# Nanobody design against a Lachnospiraceae DUF7352 domain-containing protein

Target: MLIYKEQLPEDTMDVRLLELPFSTVEAARKAVLKIDMQYGTPCMWYQADAEEQCLISGKKNSFLVMAIGTGHDWGHVLSRDGYIGTALLYDGALVLHYFLLEKPNTEKTETEKQETKQ

Starting nanobody, numbered sequentially rather than by an antibody scheme: QVQLVESGGGLVQAGGSLRLSCAASGSISDDYSLGWYRQAPGKQREVVATSVFPGIIGYADSVKGRFTISRDNDKNTVDLQMNNLKPEDTADYYCRAKEISPDSDSKKYWGQGTQVTVSS

In silico complex, binder last:
């Protein structure tokens, strides 16, 4: 069992791909140990079990990490289940909340999304 | 390399509308997060709207419901439709493209800006 680190986006409404050894975004979210600043850089630490199939096969999958500043709105695209942590940049002058999401299919149109009324 | 050129700024009365357009010199497919930012005199540059992928779109709270970002991959453009404009929307508006990549140093490209002035 090993602990790994990834650097996170430093601006609100910004995004990065993370190539992580997990088959689902749910597994990746559960593996996150902490979001924190290291020497002025926002980082995500996560744990991967040696028995994880992606580690055994050597495969990594792509996920999105998105940084959201307080008071910025992505509508209902971001679920509370996607939240992985918060970092305080510049001694708290900038507060970023991080969400880990599935990477959308690139050829897919954005048609199915929506239900009004509960 | 991506070069970005904004257009569509100008003077408009409060309650009016403007459409900003950003033309890119290279392909701005789904490999780029596209956004509009603004900077008022004496203030820091702030995000207005971002489109990461079709269907993943975010807005600053101050513009939600009034502004709409859209991208057109055929024309290689990203537009900002601004409705119900207010004097506090007065600013220089900048287009930004950022690579969506696993590289922690993914490149960001900025346009030169277009000015919007909203008068009472």
């Amino acid at each position: 069992m090993l602990i790994y680190k990834e650097q996170l986006p430093e601006d609100t409404m910004d995004v990065r791909l993370l190539e992580l050894p997990f088959s689902t975004v749910e597994a990746a979210r559960k593996a996150v140990l902490k979001i924190d600043m290291q020497y002025g850089t926002p980082c995500m630490w996560y744990q991967a079990d040696a028995e994880e199939q992606c580690l055994i096969s050597g495969k990594k999958n792509s996920f999105l990490v998105m940084a959201i500043g307080t008071g910025h709105d992505w509508g209902h695209v971001l679920s509370r289940d996607g939240y992985i942590g918060t970092a305080l940049l510049y001694d708290g002058a900038l507060v970023l909340h991080y969400f880990l999401l599935e990477k959308p299919n690139t050829e897919k149109t954005e048609t199915e999304k929506q239900e009004t009324k509960q | 390399q991506v070069q970005l050129v904004e257009s569509g700024g100008g003077l408009v009365q409060a309650g009016g509308s403007l459409r900003l357009s950003c033309a890119a010199s290279g392909s701005i497919s789904d490999d780029y997060s596209l956004g509009w930012y603004r900077q008022a005199p004496g203030k820091q540059r702030e995000v207005v709207a971002t489109s990461v992928f079709p269907g993943i779109i975010g807005y600053a709270d101050s513009v939600k419901g009034r502004f709409t970002i859209s991208r057109d991959n055929d024309k290689n453009t990203v537009d900002l439709q601004m409705n119900n404009l207010k004097p506090e929307d007065t600013a220089d508006y900048y287009c930004r493209a950022k690579e969506i990549s696993p590289d922690s140093d993914s490149k960001k490209y900025w346009g030169q800006g277009t000015q919007v002035t909203v008068s009472s």

All structures and binding effects here are computed, not measured.

## Methionine in place of Ile56

As far as predicted binding goes, this edit to the binder's CDR2 is neutral. Methionine keeps isoleucine's contacts with target Met66, Trp74 and Val77 and trades Pro104 for Leu64. Either greasy side chain seems to suit this hydrophobic patch, and the starting design remains the template.

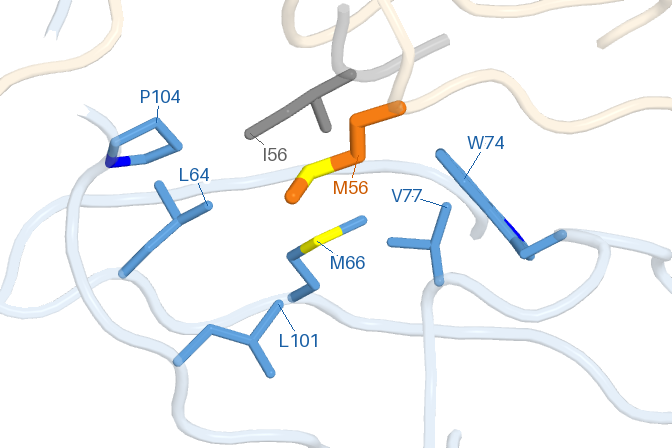
Methionine in place of Ile56 near target Leu64, Met66 and Trp74, with the old side chain gray, the new orange and target residues blue. Here and below, any dashes link polar atoms that lie close in one sampled model; the description keeps to bonds found in a majority of the models.

## Tryptophan in place of Thr50, aspartate in place of Ser101

Judged against the template, this mutant's modelled hold is looser. In CDR2, Trp50 keeps target Met13 but exchanges Trp74 for Met66, while in CDR3, Asp101 loses serine's backbone hydrogen bond with target Leu17. The binder shifts, and its Val52 and Ile56 also leave Trp74. The bulky indole may displace them, though either edit could be responsible.

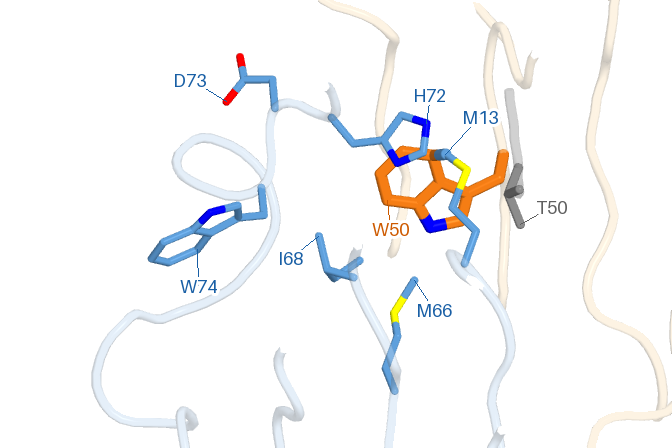
Tryptophan in place of Thr50, with target Met13, Met66 and Trp74.

## Lysine in place of Gly58

The predicted effect is a far looser hold. This CDR2 glycine grazes target Met13, Asp73 and Trp74; with lysine, no reliable bound arrangement emerges. A long, charged side chain probably cannot fit so close against a largely nonpolar surface.

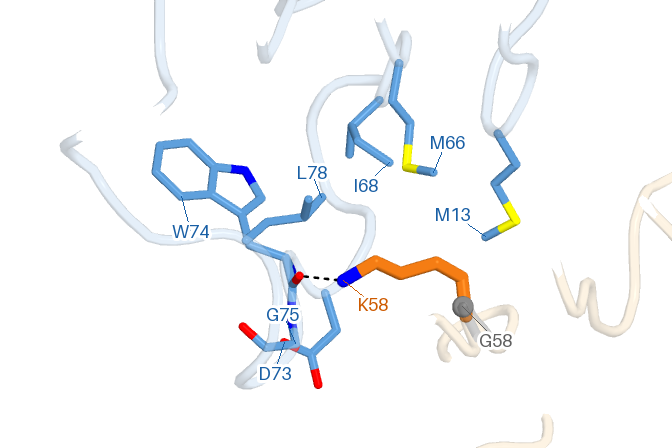
Lysine in place of Gly58, with target Met13, Asp73 and Trp74.

## Tyrosine in place of Phe53, methionine in place of Ile56, lysine in place of Ile57

This CDR2 mutant is a stronger predicted binder and becomes the template. Tyr53 retains target Leu64 and Pro104 and exchanges Lys103 for Thr106, a plausible neighbour for its polar tip. Met56 gains target Leu64 while leaving Met66 and Trp74, and position 57 still only skims the surface. Met56 was neutral alone, but no single edit can be credited.

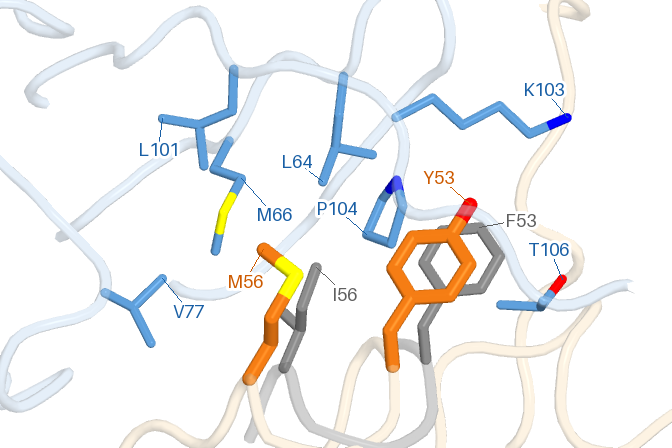
Tyrosine in place of Phe53 and methionine in place of Ile56, with target Leu64, Pro104 and Thr106.

## Methionine in place of Tyr53, valine in place of Ile100, methionine in place of Pro102

Modelled in complex, this mutant seems a weaker binder. Met53 gives up target Leu64 and Thr106 while picking up Lys103. In CDR3, the shorter Val100 holds target Val15 but no longer reaches Leu17, and Met102 preserves proline's contacts. Thinner packing at 53 and 100 is a likely cause.

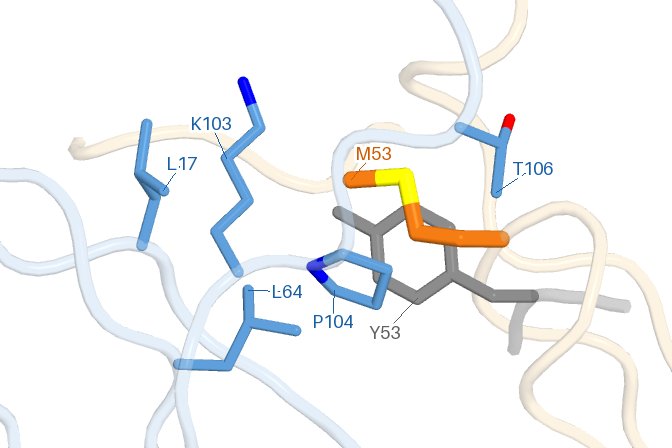
Methionine in place of Tyr53, with target Leu64, Lys103 and Pro104.

## Aspartate in place of Ser101

Computed affinity declines relative to the template. Asp101 makes no lasting contact, the backbone bond with target Leu17 passes to binder Ile100, and binder Ser104 leaves target Gln7. The carboxylate apparently unsettles how CDR3 lies along the target strand.

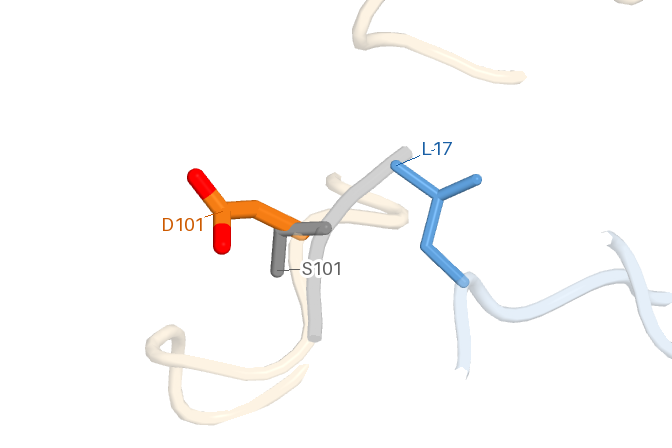
Aspartate in place of Ser101, with target Leu17.

## Threonine in place of Pro102

For predicted binding, this edit is neutral and is not kept. Like proline, threonine hydrogen-bonds through its backbone to target Arg16 and rests against Leu17 and Glu19, so the ring appears dispensable.

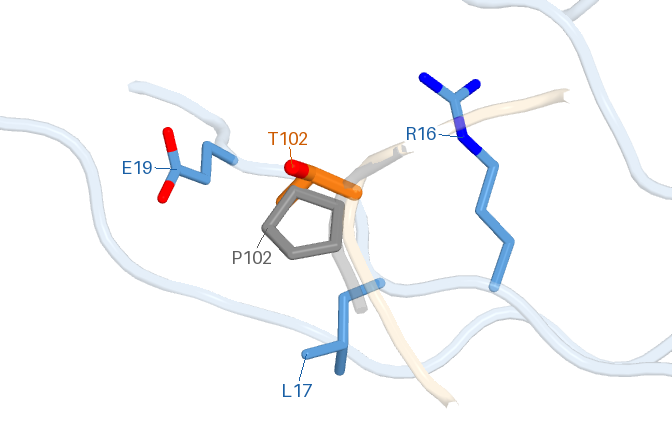
Threonine in place of Pro102, with target Arg16, Leu17 and Glu19.

## Isoleucine in place of Gly58, valine in place of Tyr59, methionine in place of Pro102

This mutant's modelled hold is looser than the template's. Ile58 fills space against target Met13, Met66 and Trp74, but Val59 loses tyrosine's backbone bond with target Asp73. Met102 again preserves proline's contacts. Added bulk at 58 may push the neighbouring backbone away, though the edits are not separated.

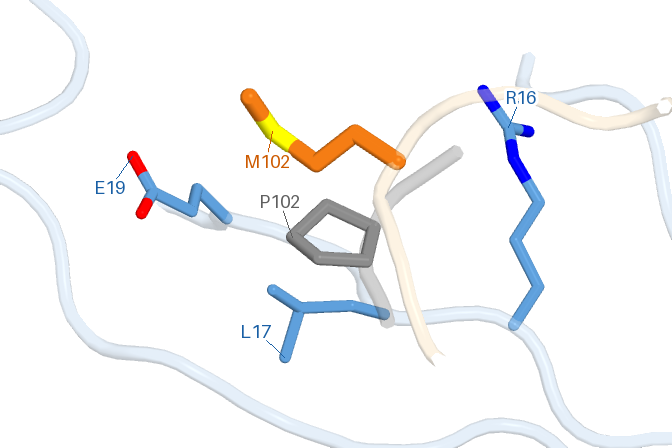
Methionine in place of Pro102, with target Arg16, Leu17 and Glu19.

## Tyrosine in place of Lys57

The predicted hold is neither tighter nor looser, so lysine stays. Both side chains only brush target Asp73 and Trp74, with tyrosine also grazing Val77, which suggests a permissive position.

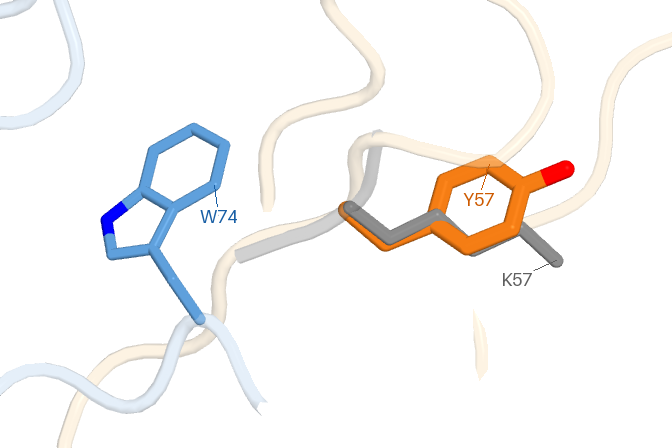
Tyrosine in place of Lys57, with target Trp74.

## Glutamate in place of Asp30, aspartate in place of Ser101, isoleucine in place of Asp103

Set against the template, this mutant is a weaker predicted binder. In CDR1, the longer Glu30 adds a hydrogen bond to target Thr106, while in CDR3, Ile103 loses a faint contact with target Arg16. Asp101 repeats the backbone slip it produces alone, making it the likeliest cause.

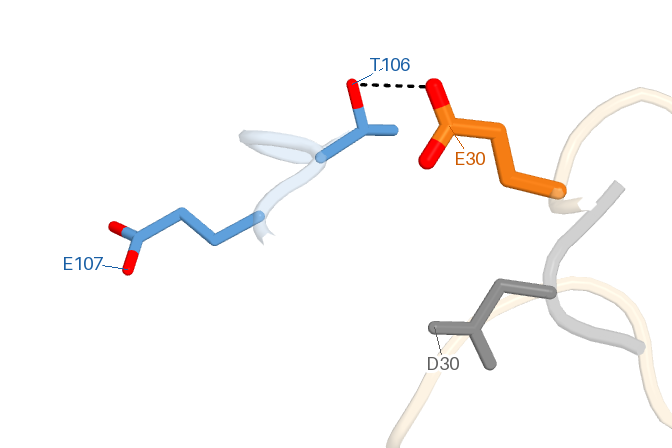
Glutamate in place of Asp30, with target Thr106 and Glu107.

## Glycine in place of Asp30, threonine in place of Tyr59

In the model, this mutant seems no different as a binder and is set aside. Gly30 largely gives up target Thr106, perhaps offset by a new salt bridge from binder Asp31 to target Lys103. Thr59 keeps the backbone bond with target Asp73, which evidently needs no aromatic ring.

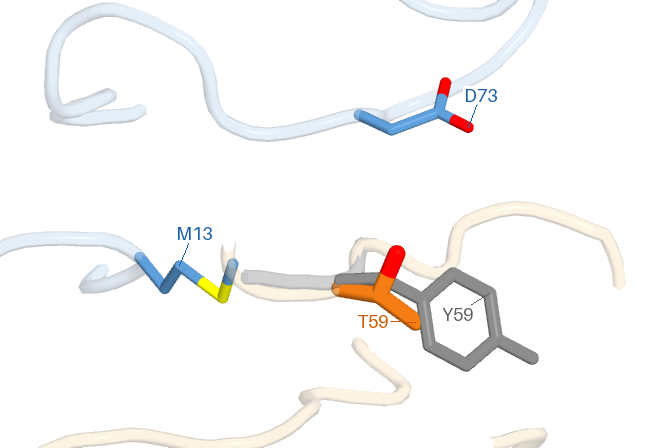
Threonine in place of Tyr59, with target Met13 and Asp73.

## Tyrosine in place of Lys98

Computed affinity improves, and this mutant becomes the template. The CDR3 lysine forms a salt bridge with target Asp14, whereas tyrosine hydrogen-bonds to the backbone of target Val15. Binder Lys108 also loses its bridge to target Asp11. Exposed ion pairs compete with water and may be worth less than a well-placed bond from a rigid ring.

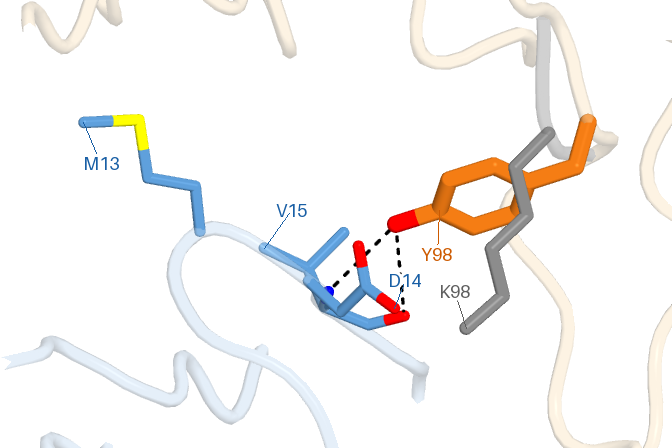
Tyrosine in place of Lys98, with target Asp14 and Val15.

## Asparagine in place of Pro54, valine in place of Tyr59, tyrosine in place of Lys108

Together these edits are predicted to be detrimental. Position 54 in CDR2 stays clear of the target, Val59 keeps the bond with target Asp73, and Tyr108 in CDR3 hydrogen-bonds to target Asp14, which lysine only grazes. The contacts do not explain the decline.

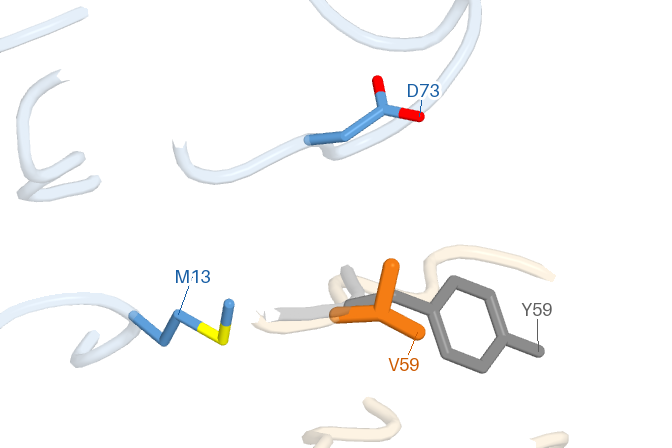
Valine in place of Tyr59, with target Met13 and Asp73.

## Isoleucine in place of Tyr53

The modelled hold is far looser than the template's. Of tyrosine's target partners Leu64, Pro104 and Thr106, isoleucine keeps only Pro104. The binder shifts, and its Met56 leaves Leu64 and Pro104 too. A broad aromatic ring probably braces this patch as a short, branched side chain cannot.

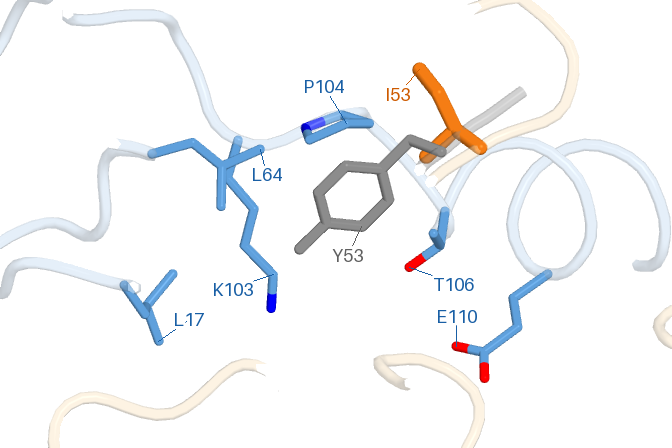
Isoleucine in place of Tyr53, with target Leu64, Pro104 and Thr106.

## Glycine in place of Tyr59, asparagine in place of Asp105

The predicted effect is a tighter hold, and both edits enter the template. Gly59 retains the backbone bond with target Asp73, while position 105 in CDR3 has no stable contact either way. In the binder's framework, Val47 gains target His72 and Asp61 forms a backbone bond with target Gly71. Removing the ring may let that target loop approach, although Asn105 could contribute.

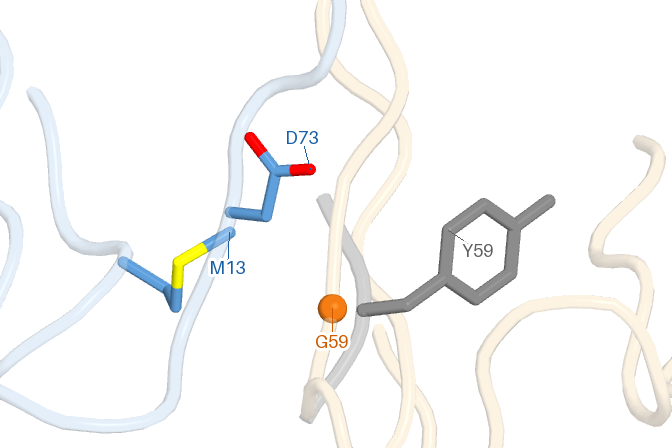
Glycine in place of Tyr59, with target Met13 and Asp73.

## Leucine in place of Pro54, asparagine in place of Asp103, proline in place of Ser104

This mutant is predicted to be an equivalent binder and is not adopted. Leu54 just reaches target Thr109, and Asn103 grazes target Arg16 as aspartate does. Pro104 in CDR3 loses serine's hydrogen bond to target Gln7 but lies against both Gln7 and Arg16, seemingly a fair exchange.

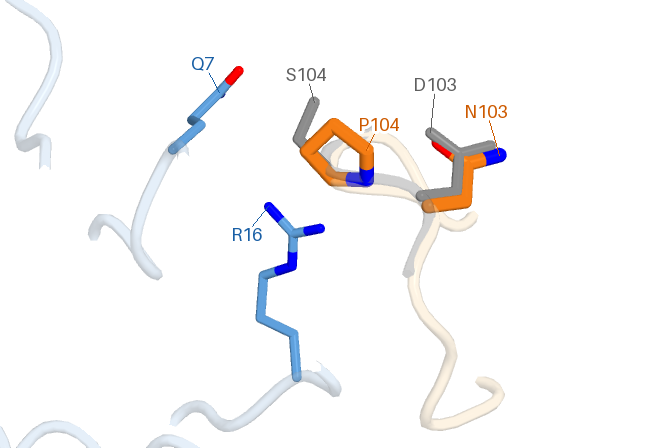
Proline in place of Ser104 and asparagine in place of Asp103, with target Gln7 and Arg16.

## Leucine in place of Pro54, asparagine in place of Asp103

This mutant's modelled binding seems weaker than the template's. Neither edited residue gains a contact, while binder Ser101 loses its bond with target Leu17 and binder Ser104 leaves target Gln7. The previous mutant differs only by proline at 104, which may compensate by stiffening CDR3.

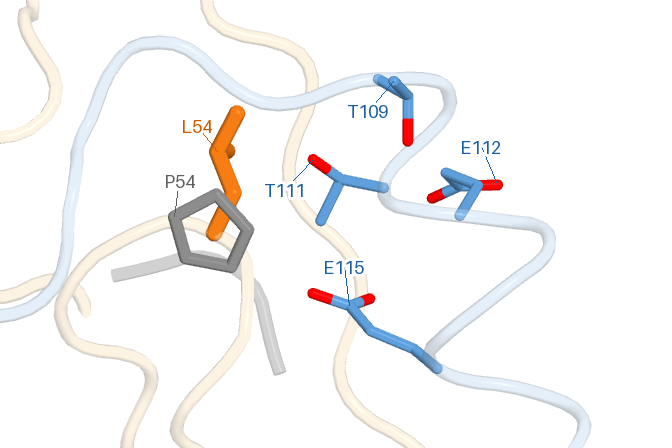
Leucine in place of Pro54, with target Thr109, Thr111 and Glu112.

## What the predictions favor

The best design carries Tyr53, Met56, Lys57, Gly59, Tyr98 and Asn105. It has a confidently modelled interface and is predicted to bind far better than the start.

Final sequence: QVQLVESGGGLVQAGGSLRLSCAASGSISDDYSLGWYRQAPGKQREVVATSVYPGMKGGADSVKGRFTISRDNDKNTVDLQMNNLKPEDTADYYCRAYEISPDSNSKKYWGQGTQVTVSS

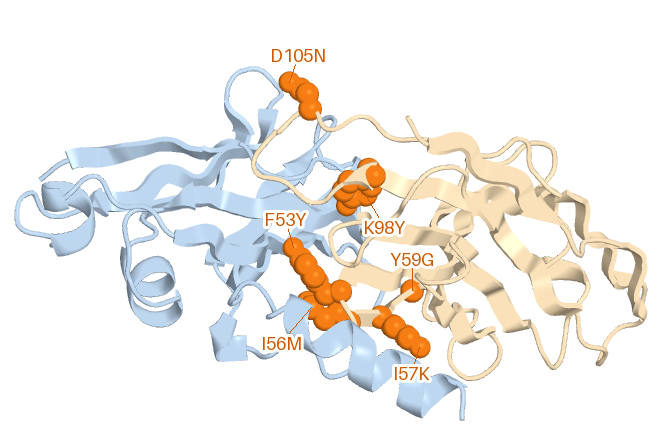
The final complex, with the target pale blue, the binder pale orange and side chains that differ from the start as orange spheres.

In CDR2, the predictions favor an aromatic residue at 53 against target Leu64 and Pro104, and a hydrophobic one at 56 against target Leu64, Met66 and Val77. Binder Thr50 and Val52 cover target Trp74. Position 59 bonds to target Asp73 through its backbone, so glycine suffices.

In CDR3, they favor tyrosine at 98 for the backbone of target Val15, with Ile100 and Ser101 retained along target Val15 to Leu17 and Arg96 paired with target Asp14. Binder positions 57 and 102 tolerate some variation.

The clearest edits to avoid are lysine at 58, isoleucine at 53 and aspartate at 101. Tryptophan at 50, isoleucine at 58 and valine at 59 are also suspect, though they appear only alongside other edits.